Q: This site asks a binder to solve two problems at once. The target offers an exposed strand, Ile2 to Ile5, whose backbone wants hydrogen-bonding partners, beside a greasy helical surface that includes Leu15, Met16 and Met44. Around these sit charged residues such as Glu4, Arg51, Lys67 and Lys107, which a purely oily binder would leave unanswered. The target is a bacterial enoyl-CoA hydratase, possibly one domain of it, and the binder is a small protein with two helices and a sheet between them.
Target sequence: MICEIQGPVLAGALLMVTNSTHAIAVEEATFSAPEIKRGIWPFMVMAGLFRVMPKRQGLDFIMRGNKISSHDAERFGLVNKVVHKEKLSEEVNKIAAELSKLAPGEK
Starting binder, the first parent sequence: MSPEELFDKMFKYFRRLLEKAKKEKGEDTVKLSEYITVYFTKDGIPVLRITAESDDDYEDQFRVMQNILKNIKEN

The two are predicted to dock like this:
Amino acid sequence: MICEIQGPVLAGALLMVTNSTHAIAVEEATFSAPEIKRGIWPFMVMAGLFRVMPKRQGLDFIMRGNKISSHDAERFGLVNKVVHKEKLSEEVNKIAAELSKLAPGEK
Amino acid sequence: MSPEELFDKMFKYFRRLLEKAKKEKGEDTVKLSEYITVYFTKDGIPVLRITAESDDDYEDQFRVMQNILKNIKEN
């Protein structure tokens, strides 16, 4: 599964992003997990975050509820690549074509 | 549940949703919410599209997460 990110990724969408094989974002995209501000501890999201980014960055991100840029998300490993919005579909389709060459049970 | 199990269950859930939509409605796309859509590429790969425009869309994305987790637990 590939995440095609055209805008803000919050809370529940983070679960999907961290549990995908690939995440491609536009430059304007932002990422936050503001559950702590709502009194909710995001255990399921935390598990995924620590698989894709360093634990210190993931804990800071969750505990502060900070919004991070697509640039920082790429640096931290939350997304594979940041592209211009005009290139987003092209990059997603390129990855999808590569994945389709795998055995059907592995997609 | 292990990370591999969660990944596998989410993938199977989205694939099942897309296959049902194709079979019942002839559609390659399923809207999970106003700002979250899943679709098959021409190569049959599930893609989750996030189109939110502002941070005010938190509740929409939170609700989608709750629904996914509920359906994964039930299956």

A: Its strand 3 is modelled pairing with the target's strand, while helix 1 and helix 2 cover the helical surface. Everything here, structures and rankings alike, is computed; no binding has been measured.

Q: Take Leu6→Ala/Tyr58→Asn first. Leu6 is in helix 1 and Tyr58 in helix 2. What happens?

A: The mutant ranks level with the parent sequence, which stays as it is. Leu6 packs against the target's Asn19 and Met44, and Ala6 loses both. Tyr58 spans the target's Leu10, Ala11, Pro34, Glu35 and Arg38, whereas Asn58 keeps only Leu10. The binder's Gln61 gains contacts with the target's Gly12 and Ala13, which may offset part of the loss.

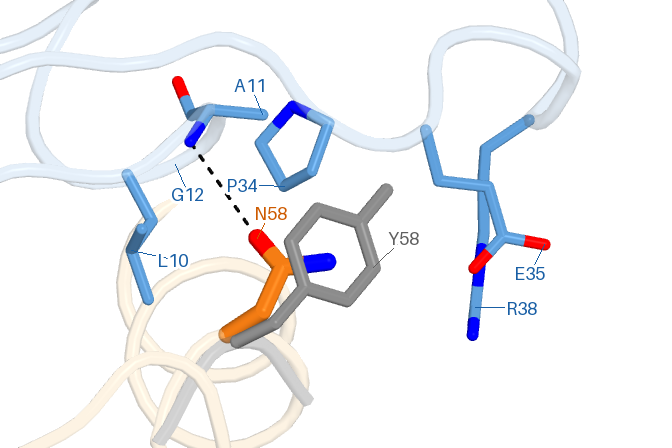
Tyr58→Asn, with the old side chain in gray, the new one in orange and the target's Leu10, Ala11, Gly12, Pro34, Glu35 and Arg38 in blue. Each close-up shows one of several predicted models, with close polar atoms joined by dashes; the discussion ignores those that don't recur across predictions.

Q: And Glu53→Lys/Leu69→Asp, in a loop and in helix 2?

A: Computed binding is unchanged, so neither mutation is kept. Residue 53 only grazes the target's Pro8 in either form. Leu69 packs on the target's Leu15 and Met44; Asp69 has no steady contact, as expected for a charge facing greasy side chains. Small gains by the binder's Ile50 and Gln61 may compensate.

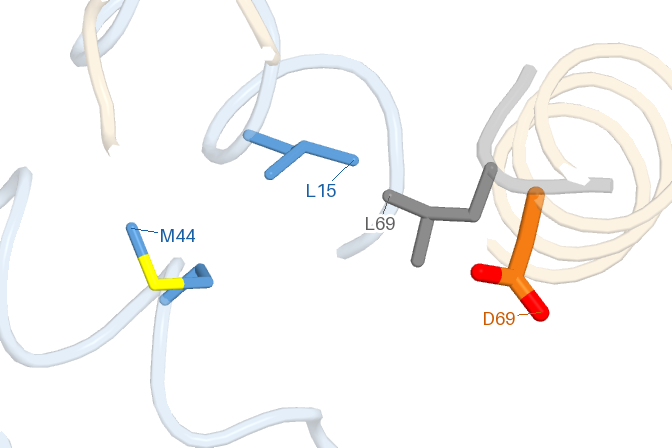
Leu69→Asp beside the target's Leu15 and Met44.

Q: What does Glu53→Gln/Gln61→Asp do? Residue 61 is in helix 2.

A: It ranks about the same, and the parent sequence stands. Gln61's side chain hydrogen-bonds to the backbone of the target's Pro8 and Leu10 and packs on Leu10 and Ala13. Asp61 holds none of this, perhaps because its side chain is shorter. Gln53 still just brushes Pro8. The contacts alone don't explain why so visible a loss costs nothing.

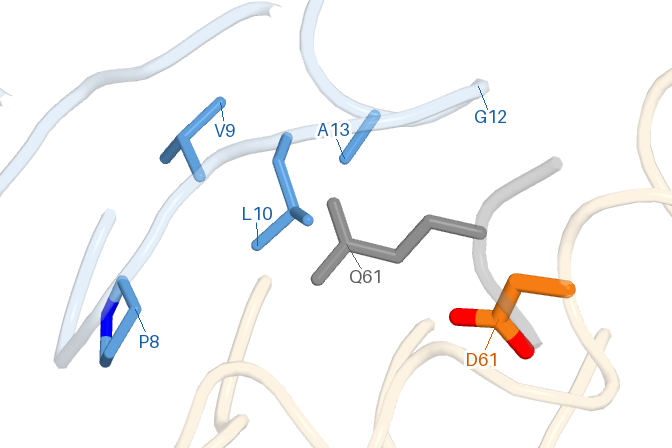
Gln61→Asp near the target's Pro8, Val9, Leu10, Gly12 and Ala13.

Q: Now a larger set: Leu6→Lys/Met10→Glu/Phe11→Ile in helix 1, with Ile36→Thr in strand 2.

A: This mutant ranks lower and is dropped. Lys6 keeps the target's Met44 but loses Asn19. Met10 packs on the target's Met16 and Asn19, while Glu10 only hydrogen-bonds to Asn19. Residue 11 moves from the target's Lys107 to Met1, and Thr36 loses a faint touch on Met16. Charge placed near methionines is a likely contributor, though the four mutations can't be separated.

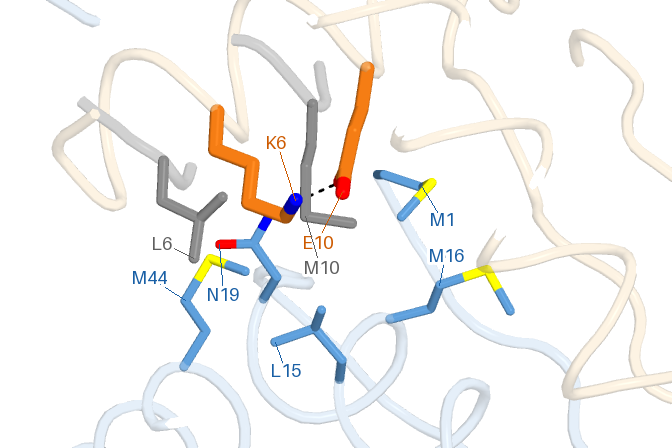
Met10→Glu and Leu6→Lys with the target's Met1, Leu15, Met16, Asn19 and Met44.

Q: Consider Pro3→Tyr/Arg49→Asn/Ile50→Gln/Gln61→Phe, which touches helix 1, strand 3 and helix 2.

A: It is predicted to weaken binding, so the parent sequence is retained. Tyr3 keeps the target's Arg51 and adds Asn19 and Gly48. Arg49 has a salt bridge with the target's Glu4; uncharged Asn49 can't, though it hydrogen-bonds to Gln6. Gln50 keeps the strand pairing but gives up packing on Val9. Phe61 still packs on Leu10 and Ala13 without Gln61's hydrogen bonds. The lost salt bridge may matter, but no single mutation can be blamed.

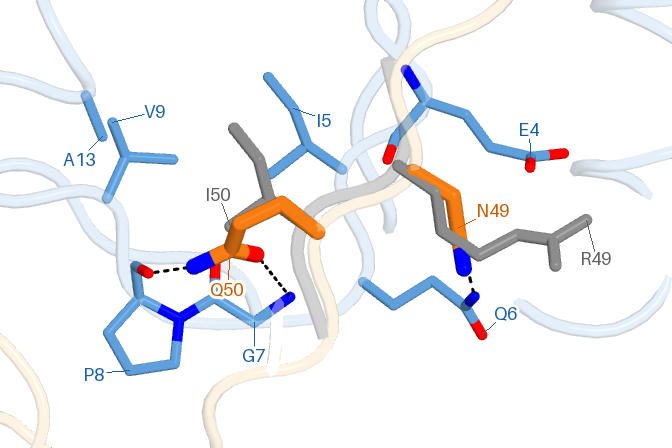
Ile50→Gln and Arg49→Asn along the target's Glu4, Ile5, Gln6, Gly7, Pro8, Val9 and Ala13.

Q: What about Phe11→Tyr/Asp55→Glu, in helix 1 and a loop?

A: No real change in rank, and nothing is carried forward. Phe11 packs on the target's Lys107; Tyr11 touches Lys107 and Met1 only lightly. Glu55 preserves Asp55's salt bridge with the target's Lys67 and its packing on Leu10, plausibly because the negative charge is the same.

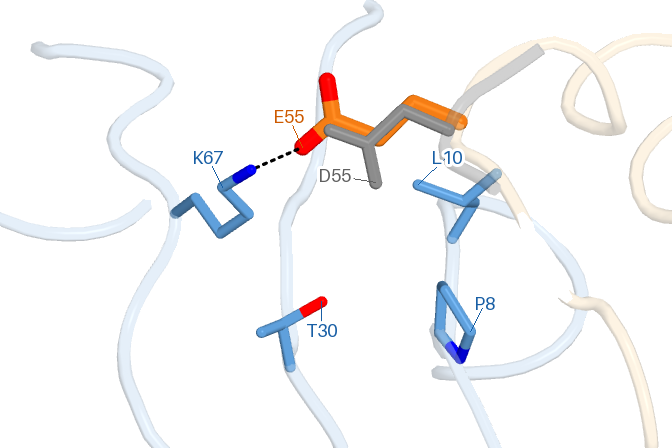
Asp55→Glu facing the target's Pro8, Leu10, Thr30 and Lys67.

Q: Leu6→Val/Thr41→Asn, in helix 1 and strand 2?

A: Computed binding holds steady, and the parent sequence remains. Val6 keeps the target's Met44 but not Asn19, perhaps because it is smaller. Thr41 packs on the target's Ala96, and Asn41 swaps that for a hydrogen bond to Asn93. The binder's Val64 and Leu69 lose some packing, without a visible penalty.

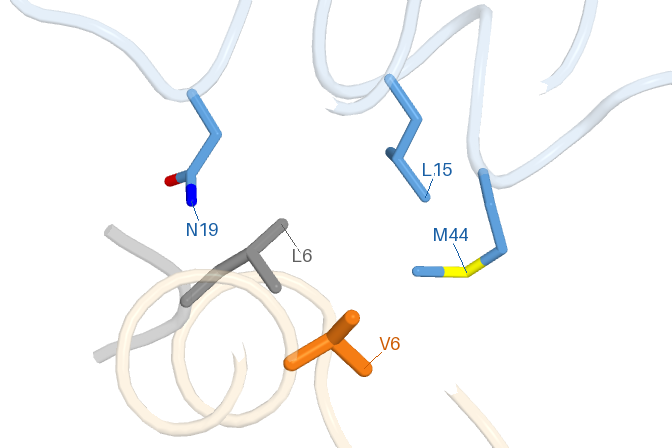
Leu6→Val near the target's Leu15, Asn19 and Met44.

Q: Then Phe11→Leu/Arg15→Tyr, both in helix 1.

A: Again a tie, so neither is adopted. Leu11 leaves the target's Lys107 and packs on Met1. Arg15 barely reaches Lys107, and Tyr15 has no steady contact. Elsewhere, the binder's Glu4 picks up a salt bridge with the target's Arg51, while Met10 loses Asn19. These shifts may simply balance.

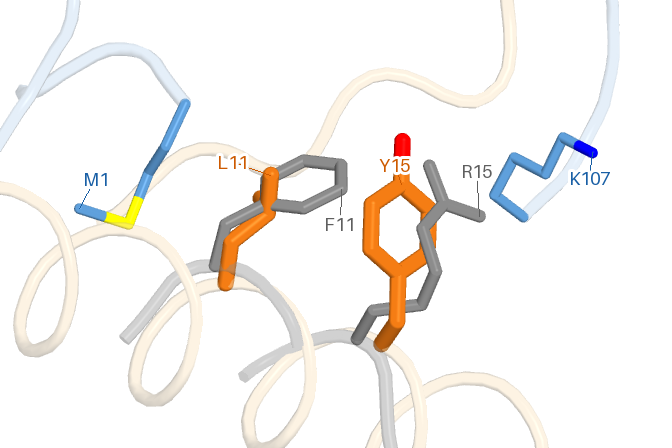
Phe11→Leu and Arg15→Tyr with the target's Met1 and Lys107.

Q: How does Pro3→Gln/Glu59→Asp/Phe62→Asn/Arg63→Gln fare? Residue 3 is in helix 1, the others in helix 2.

A: It ranks alongside the parent sequence, which is kept. Pro3 packs on the target's Arg51; Gln3 does too, adding Ala47 and a hydrogen bond to Asn19. Glu59 has a salt bridge with the target's Arg38 that the shorter Asp59 loses. Residue 62 grazes Gly12 in both forms, and residue 63 makes no steady contact. The gain at 3 may offset the loss at 59.

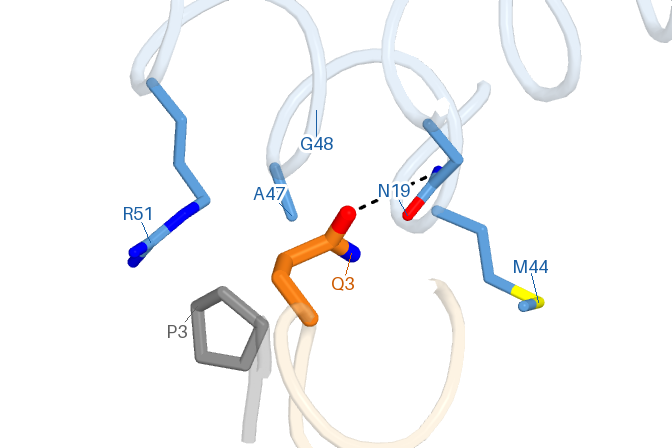
Pro3→Gln with the target's Asn19, Met44, Ala47, Gly48 and Arg51.

Q: Try Met10→Leu/Arg15→Asn in helix 1, Ile45→Ala in strand 3 and Leu69→Gln in helix 2.

A: Computed binding goes down, and all four are discarded. Ile45 packs on the target's Ile2, Ala96, Leu99 and Ser100; small Ala45 keeps only Ala96. Leu10 loses Met16, Gln69 loses Leu15, and Asn15 has no steady contact. Lost side-chain bulk is a reasonable suspect, but the mutations are not tested apart.

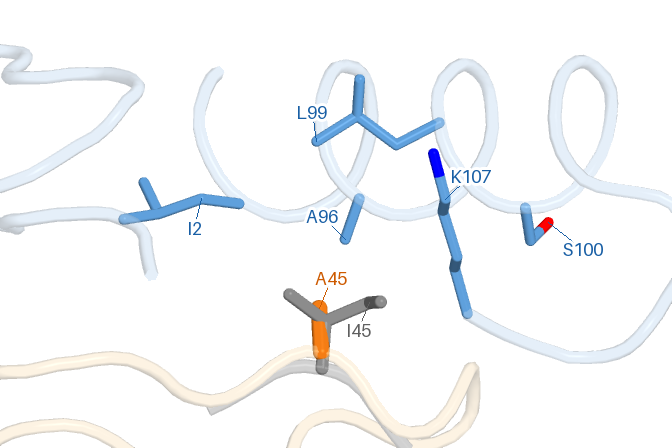
Ile45→Ala beside the target's Ile2, Ala96, Leu99, Ser100 and Lys107.

Q: Arg15→Glu/Val47→Tyr/Gln61→Val/Ile68→Phe spreads over both helices and strand 3. What is its result?

A: It ranks far lower, and the parent sequence stays. In that parent, Val47 packs on the target's Ile2 and Val92, Gln61 hydrogen-bonds to the backbone of Pro8 and Leu10, Ile68 packs on Met16, and Arg15 barely meets Lys107. For the mutant, the modelling gives no trustworthy placement of the binder, so there are no new contacts to interpret and no culprit to name.

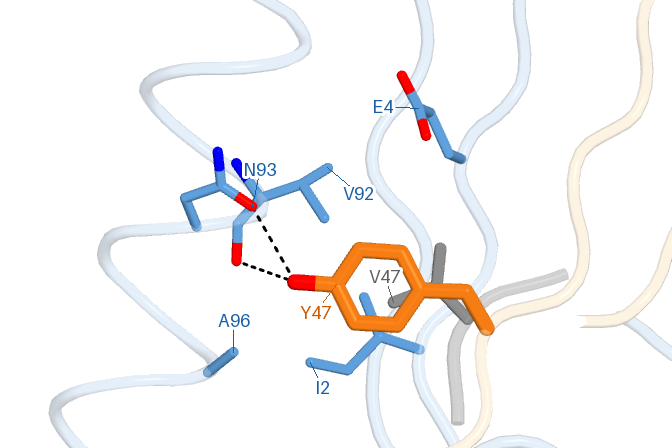
Val47→Tyr with the target's Ile2, Glu4, Val92, Asn93 and Ala96.

Q: What of Ile45→Gln/Ile50→Trp in strand 3, Thr51→Tyr in the loop after it and Tyr58→Asp in helix 2?

A: The ranking barely moves, and the parent sequence is unchanged. Gln45 retains the target's Ala96 and Leu99 and hydrogen-bonds to Ser100. Trp50 keeps the strand pairing and Val9, adding Ala13 and a hydrogen bond to the backbone of Pro8. Tyr51 packs on Gln6, which Thr51 barely met. Against that, Asp58 loses most of Tyr58's contacts and Gln61 loses its hydrogen bonds to Pro8 and Leu10, so gains and losses may cancel.

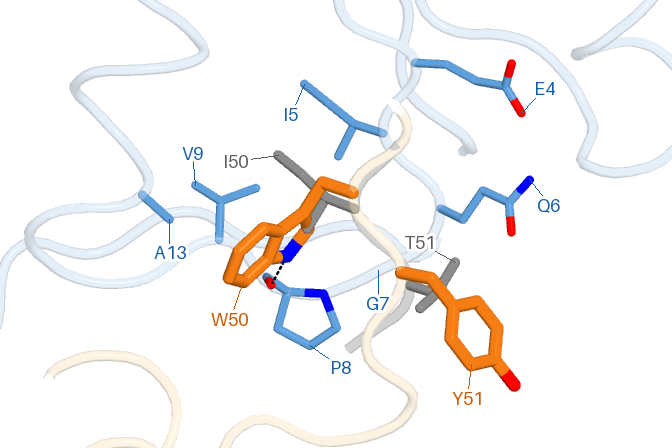
Ile50→Trp and Thr51→Tyr along the target's Glu4, Ile5, Gln6, Gly7, Pro8, Val9 and Ala13.

Q: And Phe11→Leu/Leu48→Tyr, in helix 1 and strand 3?

A: This one comes out even, so it is not carried forward. Leu11 trades the target's Lys107 for Met1. Tyr48 keeps the backbone pairing with Ile2 and Glu4 and the packing on Cys3 and Met16, and its larger side chain also reaches Met1. The binder's Val64 and Ile68 both lose Met16, a possible counterweight.

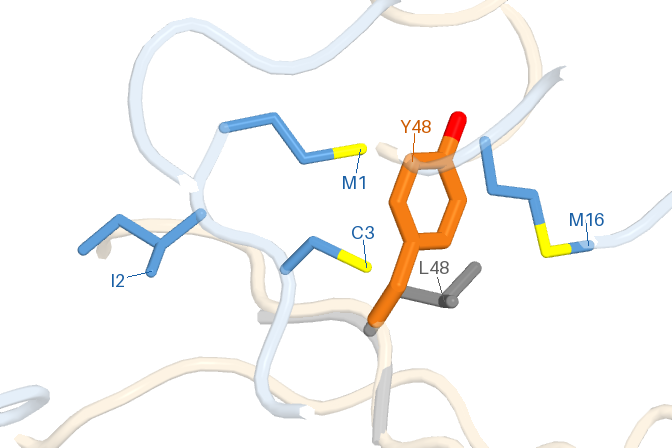
Leu48→Tyr with the target's Met1, Ile2, Cys3 and Met16.

Q: Phe11→Asn/Ala52→Val, in helix 1 and a loop?

A: There is no meaningful difference in rank, and the parent sequence persists. Asn11 only skims the target's Met1 and Asn19 where Phe11 packs on Lys107. Val52 touches Gly7 and Pro8 lightly, while Ala52 packs on Pro8. Extra bulk at 52 evidently doesn't buy more contact.

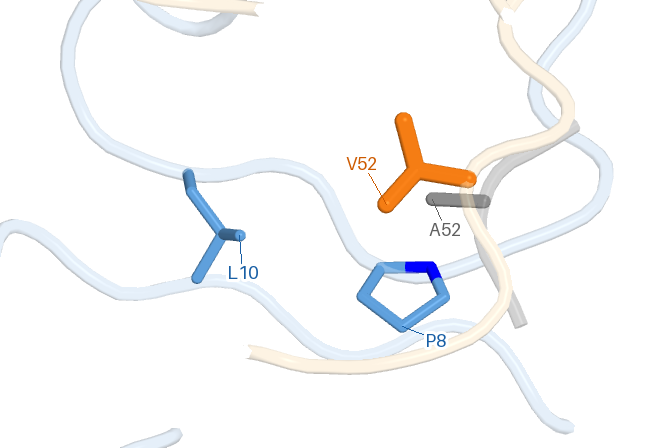
Ala52→Val near the target's Pro8 and Leu10.

Q: Next, Glu4→Asp/Phe7→Gln in helix 1, Ile45→Glu in strand 3 and Phe62→Asn in helix 2.

A: The mutant ranks higher, and all four mutations enter the parent sequence. Glu4 has no steady contact, but Asp4 forms a salt bridge with the target's Arg51. Phe7 packs on Asn19, Ser20 and Thr21; Gln7 keeps Asn19 and hydrogen-bonds to its backbone. Glu45 gives up Ser100, holds Ile2, Ala96 and Leu99, and hydrogen-bonds to the backbone of Met1. Asn62 hydrogen-bonds to Glu35 and the backbone of Gly12, where Phe62 barely touches. Polar partners at the rim probably help, but the credit is shared.

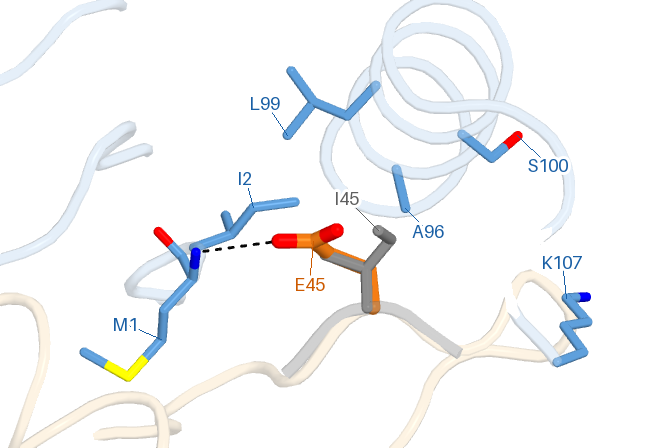
Ile45→Glu with the target's Met1, Ile2, Ala96, Leu99, Ser100 and Lys107.

Q: On that updated parent, what does Pro3→Met/Phe11→Tyr do in helix 1?

A: It is predicted to strengthen binding, so both mutations join the parent sequence. Met3 keeps the target's Arg51 and adds Ala47, perhaps through its longer side chain. Tyr11 stays on Met1 but gives up Ser20 and Thr21. Glu45 shifts, losing Met1 and Ile2 and regaining Ser100. Phe11→Tyr brought no gain earlier beside Asp55→Glu, which hints at Met3 without proving it.

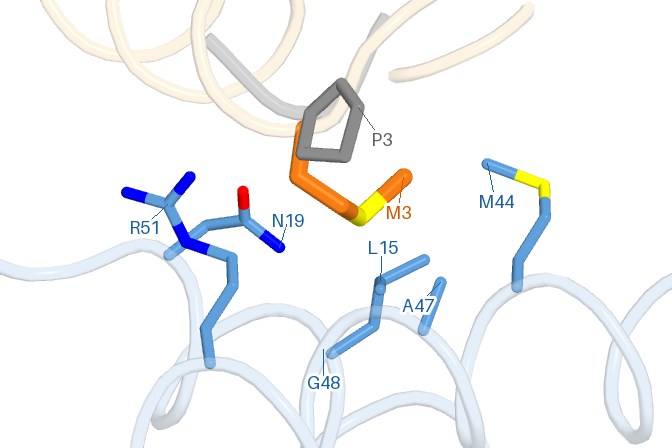
Pro3→Met with the target's Leu15, Asn19, Met44, Ala47, Gly48 and Arg51.

Q: From there, Met3→Leu/Asp4→Trp in helix 1, Ile50→Tyr in strand 3 and Asp55→Trp in a loop?

A: Computed binding drops, and the parent sequence keeps its residues. Leu3 holds the same contacts, the target's Ala47 and Arg51. Trp4 and Trp55 lose the salt bridges that Asp4 and Asp55 make with Arg51 and Lys67. Tyr50 keeps the strand pairing and gains packing on Ile5, Ala13 and Met16. Losing two charge pairs is a plausible reason, one the broader contact at 50 doesn't offset.

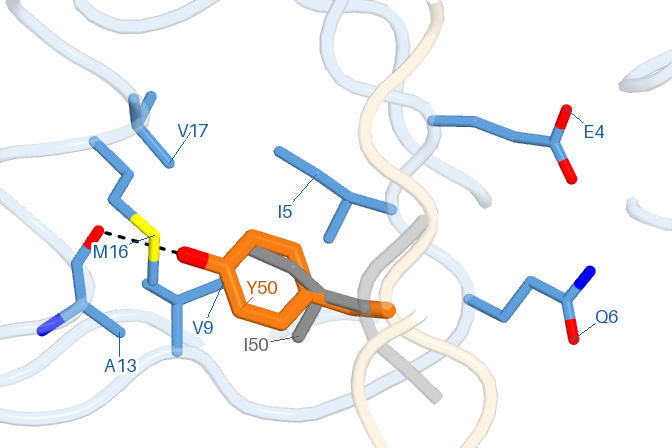
Ile50→Tyr with the target's Glu4, Ile5, Gln6, Val9, Ala13, Met16 and Val17.

Q: And Tyr11→Phe/Ile50→Thr/Ser54→Ile/Asn62→Ile, across helix 1, strand 3, a loop and helix 2?

A: It ranks far lower, and none is accepted. Phe11 still packs on the target's Met1. Thr50 keeps the strand pairing but loses Val9, and Ile54 barely touches Leu10. Ile62 packs on Ala11 but drops Asn62's hydrogen bond to the backbone of Gly12 and its packing on Trp41. Those losses at 50 and 62 may contribute, yet they look modest for so large a fall.

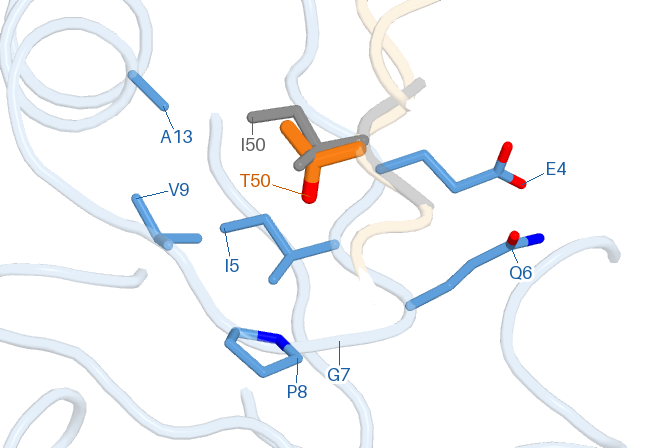
Ile50→Thr with the target's Glu4, Ile5, Gln6, Gly7, Pro8, Val9 and Ala13.

Q: Which sequence is the best overall?

A: The parent sequence that gained Pro3→Met/Phe11→Tyr on top of Glu4→Asp/Phe7→Gln/Ile45→Glu/Phe62→Asn. It ranks far above the starting binder, though whether it binds in reality is unknown.
Best design: MSMDELQDKMYKYFRRLLEKAKKEKGEDTVKLSEYITVYFTKDGEPVLRITAESDDDYEDQNRVMQNILKNIKEN

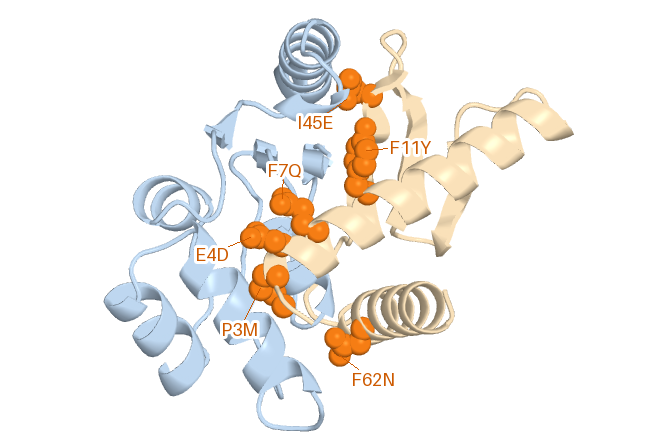
The whole final complex, with the target in pale blue, the binder in pale orange and the side chains that differ from the start as orange spheres.

Q: So what does this target want from a binder?

A: The predictions favor a strand that pairs with the target's Ile2, Glu4 and Gln6, formed here by binder residues 46, 48 and 50. Pairing isn't sufficient, since it survives in poorly ranked mutants. At 50, Ile or Trp holds rank, while Gln, Tyr and Thr appear only in mutants that rank lower.

They also favor greasy side chains over the target's helices: Met10, Val64, Met65 and Leu69 in the best design. Met10 is best left alone on this evidence, but Leu69 tolerates Asp in one mutant, and Leu6 tolerates Ala or Val.

At the rim, charge and polarity look useful. Asp4 faces Arg51, Arg49 faces Glu4, an acid at 55 faces Lys67, and Glu45 is modelled in a salt bridge with Lys107. Gln7 and Asn62 add hydrogen bonds, and Met3 covers Ala47 and Arg51. These benefits come from grouped mutations, so each one's share is uncertain.

Positions 11 and 58 look forgiving: several replacements there leave the rank unchanged. What to avoid, with the same caution, is replacing the acids at 4 and 55 with Trp, shrinking residue 45 to Ala, or changing Val47, Gln61 and Ile68 together to bulkier or greasier residues.